Researcher: The target is a bacterial BrnT family toxin, with the sequence: MQKGDNLLNFEWDEEKNQLNLKKHGIDFETAMLVFNDLQRIEIYDVEHSINEDRYNTIGMVHDVLFVVYTERKENIRLISARTATKTERSIYYDTDSYFG

The starting minibinder is: PDYVIIDLKVPPITKEQLKAVLVAAAREYGGDGYYLIEHRGRLYLVITDPAVARAMTPEDVEAYRQAFRRLVERLLQ

This is the structural model for those sequences.
Amino acid sequence: MQKGDNLLNFEWDEEKNQLNLKKHGIDFETAMLVFNDLQRIEIYDVEHSINEDRYNTIGMVHDVLFVVYTERKENIRLISARTATKTERSIYYDTDSYFG
Amino acid sequence: PDYVIIDLKVPPITKEQLKAVLVAAAREYGGDGYYLIEHRGRLYLVITDPAVARAMTPEDVEAYRQAFRRLVERLLQ
């Protein structure tokens, strides 16, 4: 089930959405907005991207968020969302500055 | 700094090619202490182990860049 669809379709497990909100203070309706951030970065590491087919994005929605998702055909399935760590925030801003 | 970002200066690659680069890198360097970033068609290597990052010289940066460029170039042809 998705909410807010222009170019991307989103889905998630509603029980996981409520758990994420309780644990991290971020619901998936908010987290999906990270995909509107043109400065967001996509992170690929061995454990998640190779072994679990999961992808990580860091983007700005009121604060810098770290969002984990997977792709199911044409849908983005949100798995978790949290605020970025200090290092993740620094990388987000540093990668943005390489734009020159 | 606790990390180093290295522009690999390679042509854009597909997600599947990027994953193949990670597999190759894991075999040689292990799976920890770094990841790849894709941003607007540019590919970056990020060294995230703070002890490694703080010790890197410009020669180390160039060595890492060339090593990962070779992995990418092998996949492209």

How does it sit on the toxin?

Modeller: All structures and outcomes here are computed, not measured. The binder's second strand pairs with the target's backbone at Glu42 and Tyr44. Its first helix lies over target Tyr44, with binder Lys15 and Lys19 forming salt bridges to target Glu71 and Asp53. Binder Tyr3, Ile5 and Tyr44 meet the target's helical stretch from Thr87 to Tyr98.

Researcher: What does asparagine in place of Ile37 do in the binder's second strand?

Modeller: It is predicted to be harmless, with no gain. Both side chains touch target Ile41, and asparagine adds a hydrogen bond to the backbone of target Arg40. The binder shifts, however, and some first-helix contacts are lost.

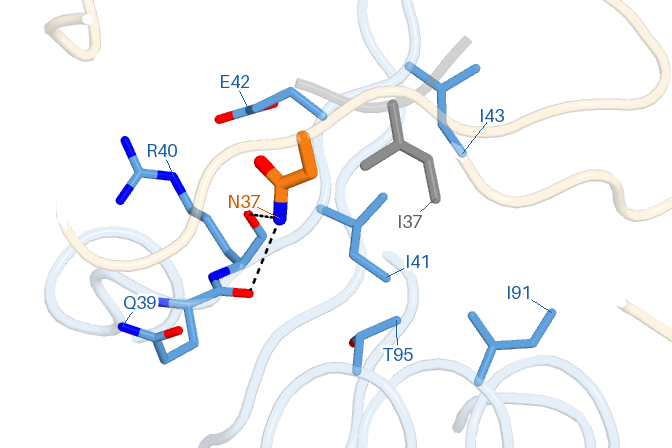
Asparagine (orange) in place of Ile37 (gray), with target residues including Arg40, Ile41 and Ile43 in blue. Each close-up shows one of several predicted models, with close polar atoms joined by dashes; the description keeps to bonds found in a majority of the models.

Researcher: And tryptophan in place of Arg40, in a binder loop?

Modeller: That mutant ranks about the same. Arginine only grazes target Leu38 and Gln39, whereas tryptophan rests against Leu38 and Phe99 and hydrogen-bonds to the Leu38 backbone. The extra contact brings no clear benefit.

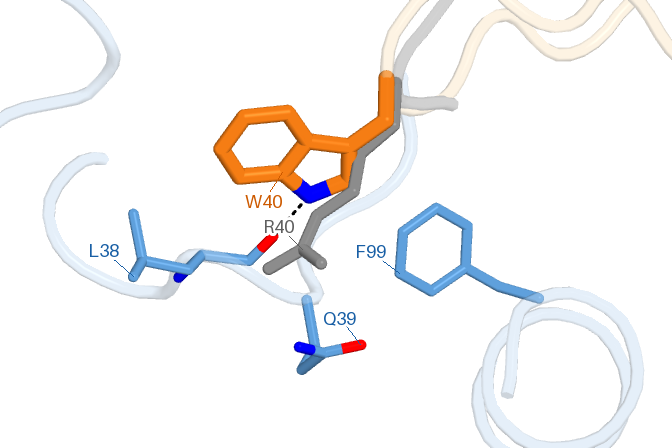
Tryptophan in place of Arg40, with target Leu38, Gln39 and Phe99.

Researcher: What about phenylalanine in place of Ile5, on the first strand?

Modeller: It is computed to be neutral. The ring keeps contact with target Ile91 and Tyr98 and also reaches Asp94 and Thr95, but the backbone hydrogen bond to Tyr98 goes.

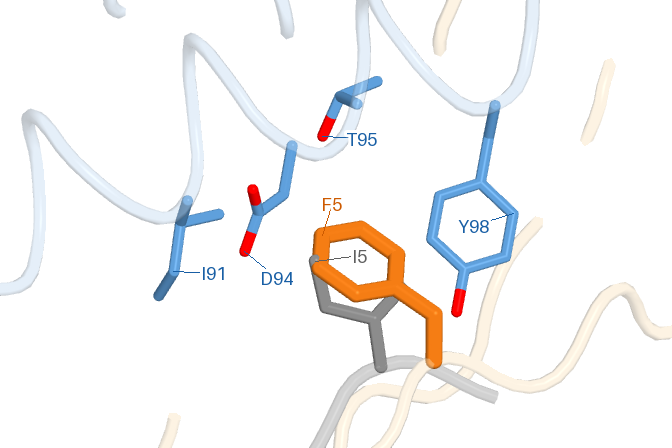
Phenylalanine in place of Ile5, with target Ile91, Asp94, Thr95 and Tyr98.

Researcher: Threonine in place of Leu22, in the first helix?

Modeller: This swap is expected to enhance affinity greatly, giving the best design so far. Leucine touches target Tyr44, Asp45, Val46 and Ile50, and threonine only Tyr44. The smaller side chain may let the binder settle differently: its Lys15 gains a hydrogen bond to target Tyr69, and its Asp7 reaches target Tyr98.

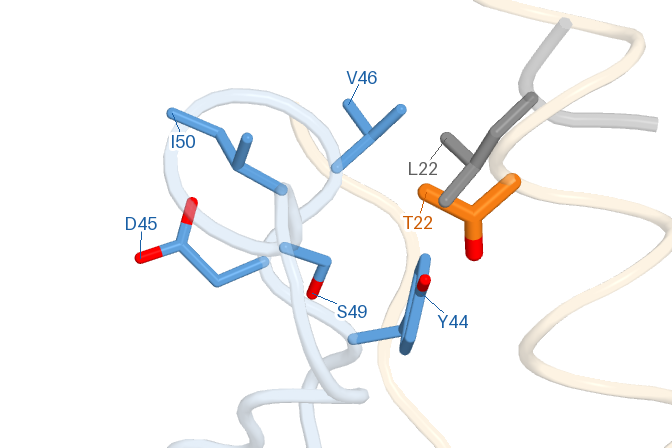
Threonine in place of Leu22, with target Tyr44, Asp45, Val46 and Ile50.

Researcher: Keeping Thr22, what about lysine in place of His39 with valine in place of Leu75?

Modeller: The pair is computed to be favorable, and both carry forward. On the second strand, lysine gives up histidine's hydrogen bonds to target Gln39, but touches Ile41 and bonds to the Tyr92 backbone. Binder position 75, in the third helix, has no lasting target contact either way. Lysine's reach may help, though neither swap is isolated.

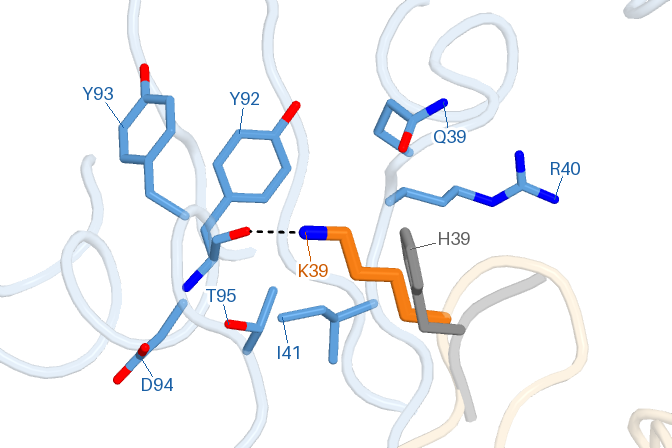
Lysine in place of His39, with target Gln39, Ile41 and Tyr92.

Researcher: Tyrosine in place of Lys19, in the first helix?

Modeller: It ranks worse than the best design so far. Both residues lie against target Tyr44, but uncharged tyrosine cannot keep the salt bridge to target Asp53, which probably explains the drop.

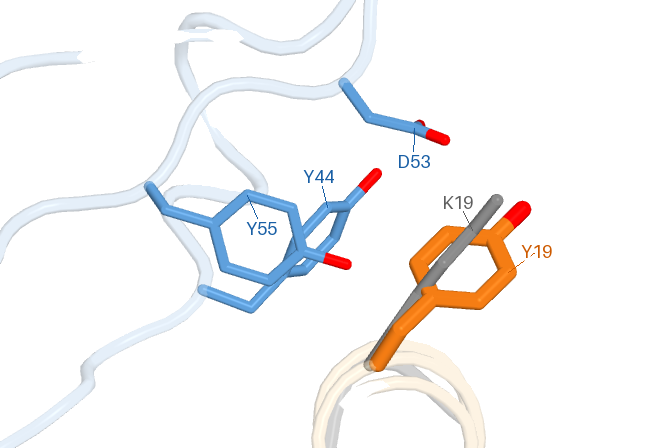
Tyrosine in place of Lys19, with target Tyr44, Asp53 and Tyr55.

Researcher: How does arginine in place of Ile5 fare?

Modeller: Predicted affinity hardly changes. Isoleucine here touches target Asp94 and Thr95. Arginine loses Thr95 but forms salt bridges with Asp94 and Asp96, perhaps an even trade.

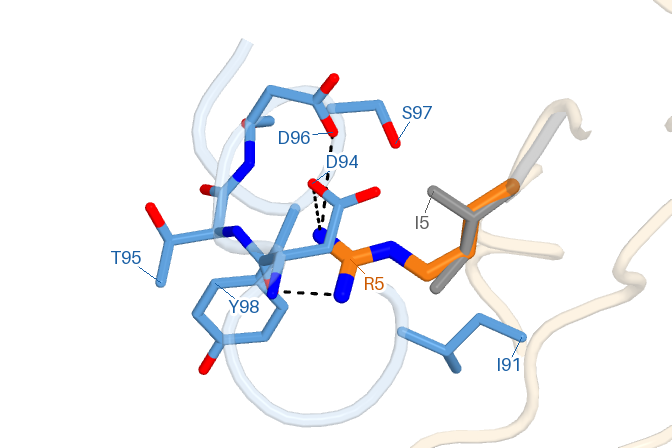
Arginine in place of Ile5, with target Asp94, Thr95 and Asp96.

Researcher: And arginine in place of Glu38, on the second strand?

Modeller: The charge reversal is predicted to be harmless. This position pairs with target Glu42 backbone to backbone, which either residue can do.

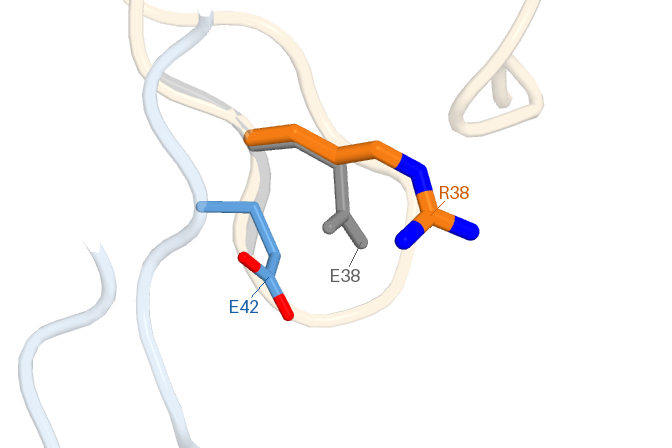
Arginine in place of Glu38, with target Glu42.

Researcher: What about asparagine in place of both Ile6 and Arg40 in the binder?

Modeller: The mutant ranks level with the best design so far. Position 6, on the first strand, makes no consistent target contact before or after. In the loop, asparagine hydrogen-bonds to target Gln39 as arginine does.

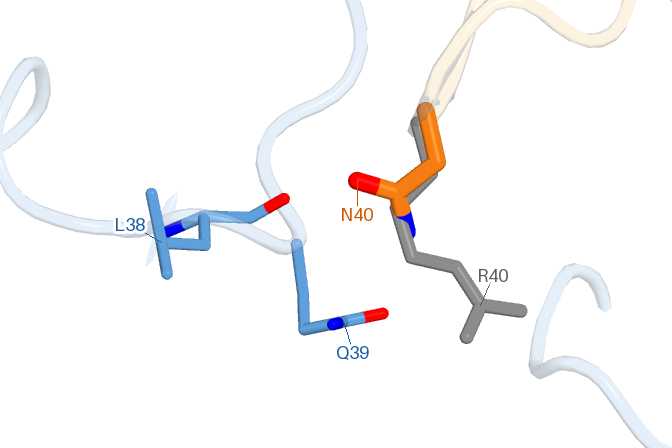
Asparagine in place of Arg40, with target Leu38 and Gln39.

Researcher: Phenylalanine in place of Thr22, together with threonine in place of Lys39?

Modeller: That is computed to be strongly unfavorable. Phenylalanine puts bulk back against target Tyr44 and Val46, and binder Glu16 ends up near the like-charged target Asp53. Threonine exchanges lysine's bond to the target's Tyr92 backbone for bonds to its Gln39 and Arg40 backbone. A poorly seated helix is plausible, but this mutant cannot separate the swaps.

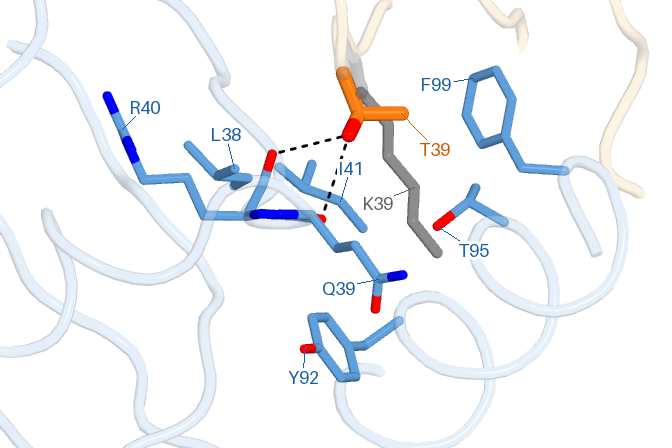
Threonine in place of Lys39, with target Gln39, Arg40, Ile41 and Tyr92.

Researcher: Phenylalanine in place of the binder's own Tyr44, on the third strand?

Modeller: It is predicted to be helpful, and joins the best design so far. Tyrosine has no stable target contact in this background, while phenylalanine nestles against target Tyr98 and Phe99. Losing the hydroxyl probably suits that aromatic patch. Binder Ile5 and Asp7 also regain contact with target Tyr98.

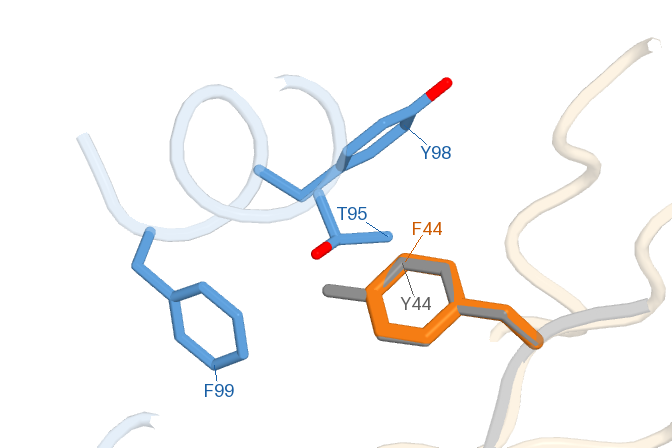
Phenylalanine in place of binder Tyr44, with target Thr95, Tyr98 and Phe99.

Researcher: On the same strand, what does proline in place of Arg42 do?

Modeller: It is expected to reduce affinity. Arginine touches target Tyr98 and Phe99 and hydrogen-bonds to the Tyr98 backbone. Proline keeps only Phe99, cannot donate a hydrogen bond, and may strain the strand.

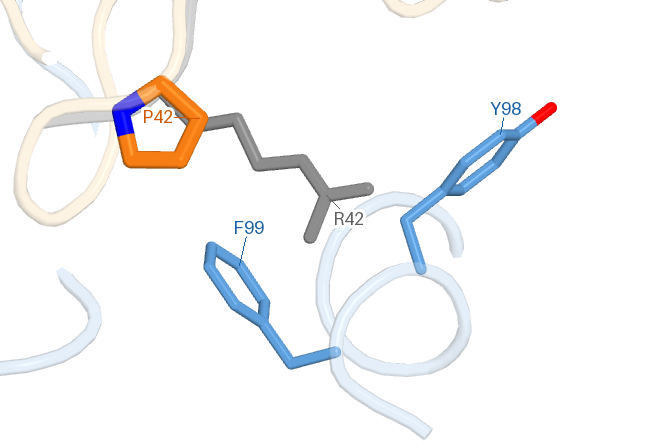
Proline in place of Arg42, with target Tyr98 and Phe99.

Researcher: Glycine in place of Lys19, plus proline in place of Glu38?

Modeller: This mutant ranks far worse. Glycine loses the salt bridge to target Asp53 and scarcely reaches Tyr44. Proline, which has no amide hydrogen, loses the backbone pairing with target Glu42. Either loss could contribute.

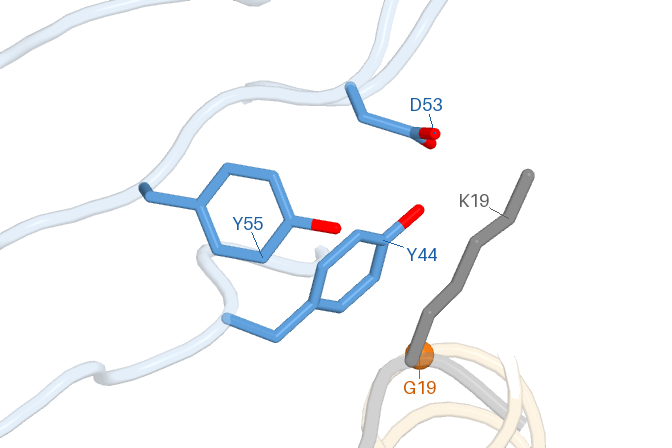
Glycine in place of Lys19, with target Tyr44, Asp53 and Tyr55.

Researcher: Isoleucine in place of Asp7, on the first strand?

Modeller: The swap is computed to be neutral. Either side chain leans on target Tyr98, although binder Arg42 loses its hold on that residue in the mutant.

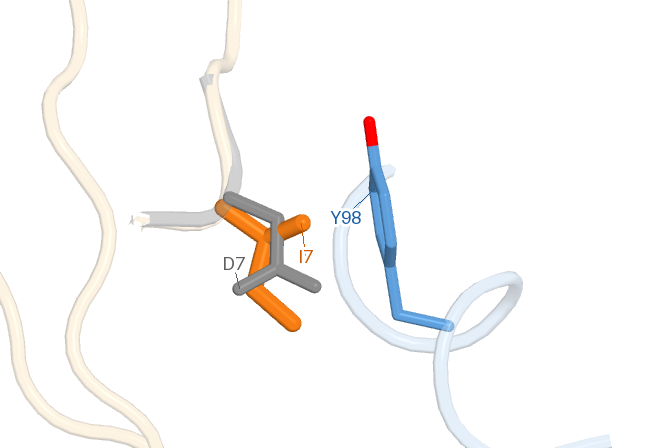
Isoleucine in place of Asp7, with target Tyr98.

Researcher: How about tyrosine in place of Ile5 and methionine in place of Lys15?

Modeller: Together they are predicted to be harmful. Tyrosine picks up target Ile91 but loses Tyr98. Methionine stays against target Tyr55, yet lacks the charged tip for lysine's salt bridge to Glu71 and hydrogen bond to Tyr69. The cost cannot be assigned to either alone.

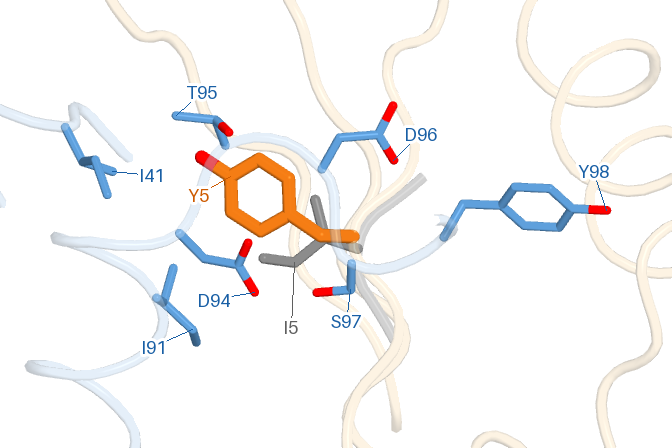
Tyrosine in place of Ile5, with target Ile91, Asp94, Thr95 and Tyr98.

Researcher: What does threonine in place of Lys39 do by itself?

Modeller: It ranks about the same, so lysine stays. Threonine keeps target Ile41 and Phe99 and bonds to the target's Gln39 and Arg40 backbone, while binder Arg40 takes over the salt bridge to target Asp96. This points to Phe22 as the likelier problem in the earlier pair, though the background differs.

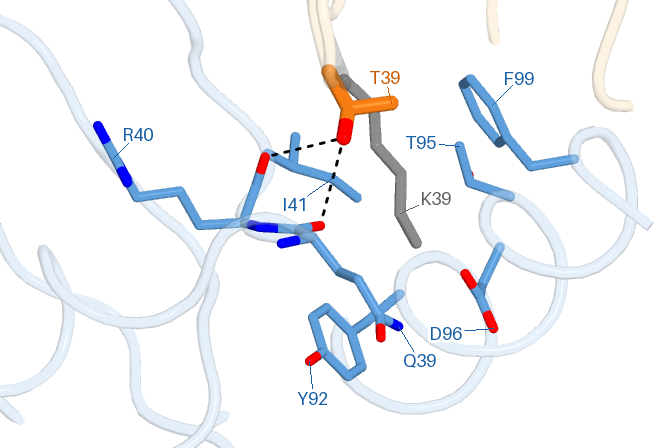
Threonine in place of Lys39, with target Gln39, Arg40, Ile41, Asp96 and Phe99.

Researcher: Arginine in place of Lys19, with histidine in place of Lys39?

Modeller: The combination is computed to be unfavorable. Arginine preserves the salt bridge to target Asp53. Histidine bonds to target Gln39 but loses lysine's polar links to Tyr92, Thr95 and Asp96. That looks like the larger disruption, but neither swap is isolated.

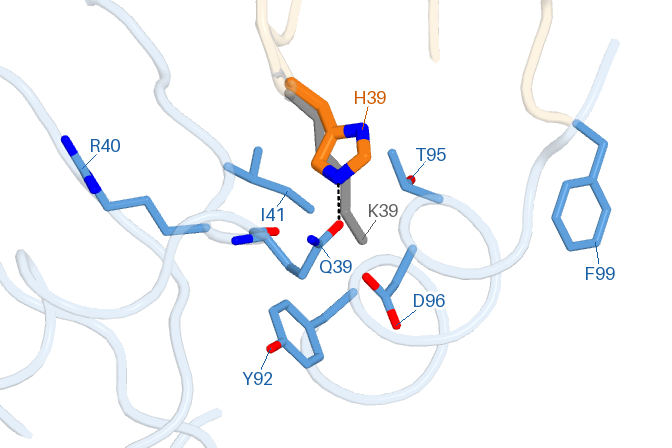
Histidine in place of Lys39, with target Gln39, Tyr92, Thr95 and Asp96.

Researcher: And arginine in place of Ile5, now that the binder carries Phe44?

Modeller: Here it is expected to reduce affinity. Arginine again forms a salt bridge with target Asp94, but now sacrifices contact with Tyr98, which isoleucine lacks in the earlier background. Binder Lys39 also loses target Thr95 and Asp96. Those losses may explain the different outcome.

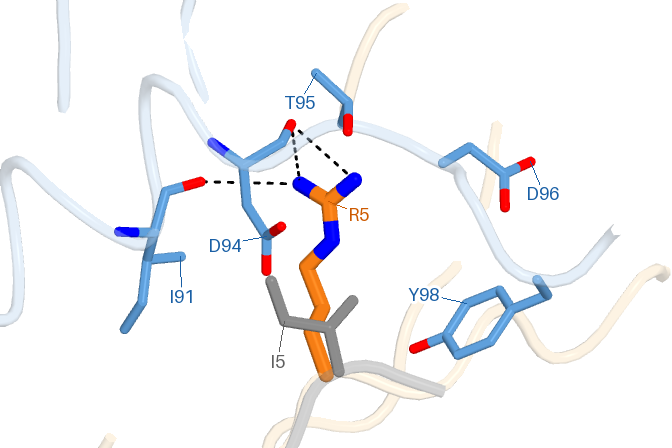
Arginine in place of Ile5, with target Ile91, Asp94 and Tyr98.

Researcher: Which design is best overall?

Modeller: The one carrying Thr22, Lys39, Phe44 and Val75, which ranks far better than the start and has a confidently predicted interface. Its sequence is: PDYVIIDLKVPPITKEQLKAVTVAAAREYGGDGYYLIEKRGRLFLVITDPAVARAMTPEDVEAYRQAFRRLVERVLQ

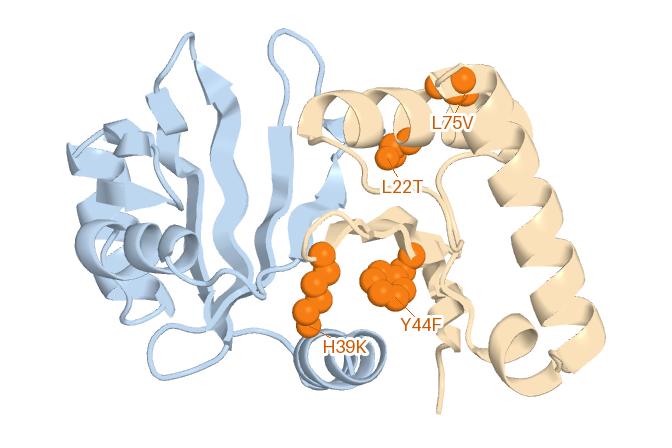
The final complex, with the target pale blue, the binder pale orange and side chains that differ from the start as orange spheres.

Researcher: So what does this target want from a binder?

Modeller: On the binder's first helix, the predictions favor a small side chain, threonine, at position 22 beside target Tyr44, and positive charges at 19 and probably 15, facing target Asp53 and Glu71. On the second strand, they favor intact backbone pairing between position 38 and target Glu42, with either charge tolerated, and lysine or threonine at 39.

Around target Tyr98 and Phe99, they favor nonpolar contact from binder Phe44 and Ile5, supported by Arg42. They argue against proline in these contacting strands, bulk at 22, loss of the helix's salt bridges, and swaps at 5 that give up target Tyr98. Added contact alone, as with tryptophan at binder position 40, need not raise predicted affinity.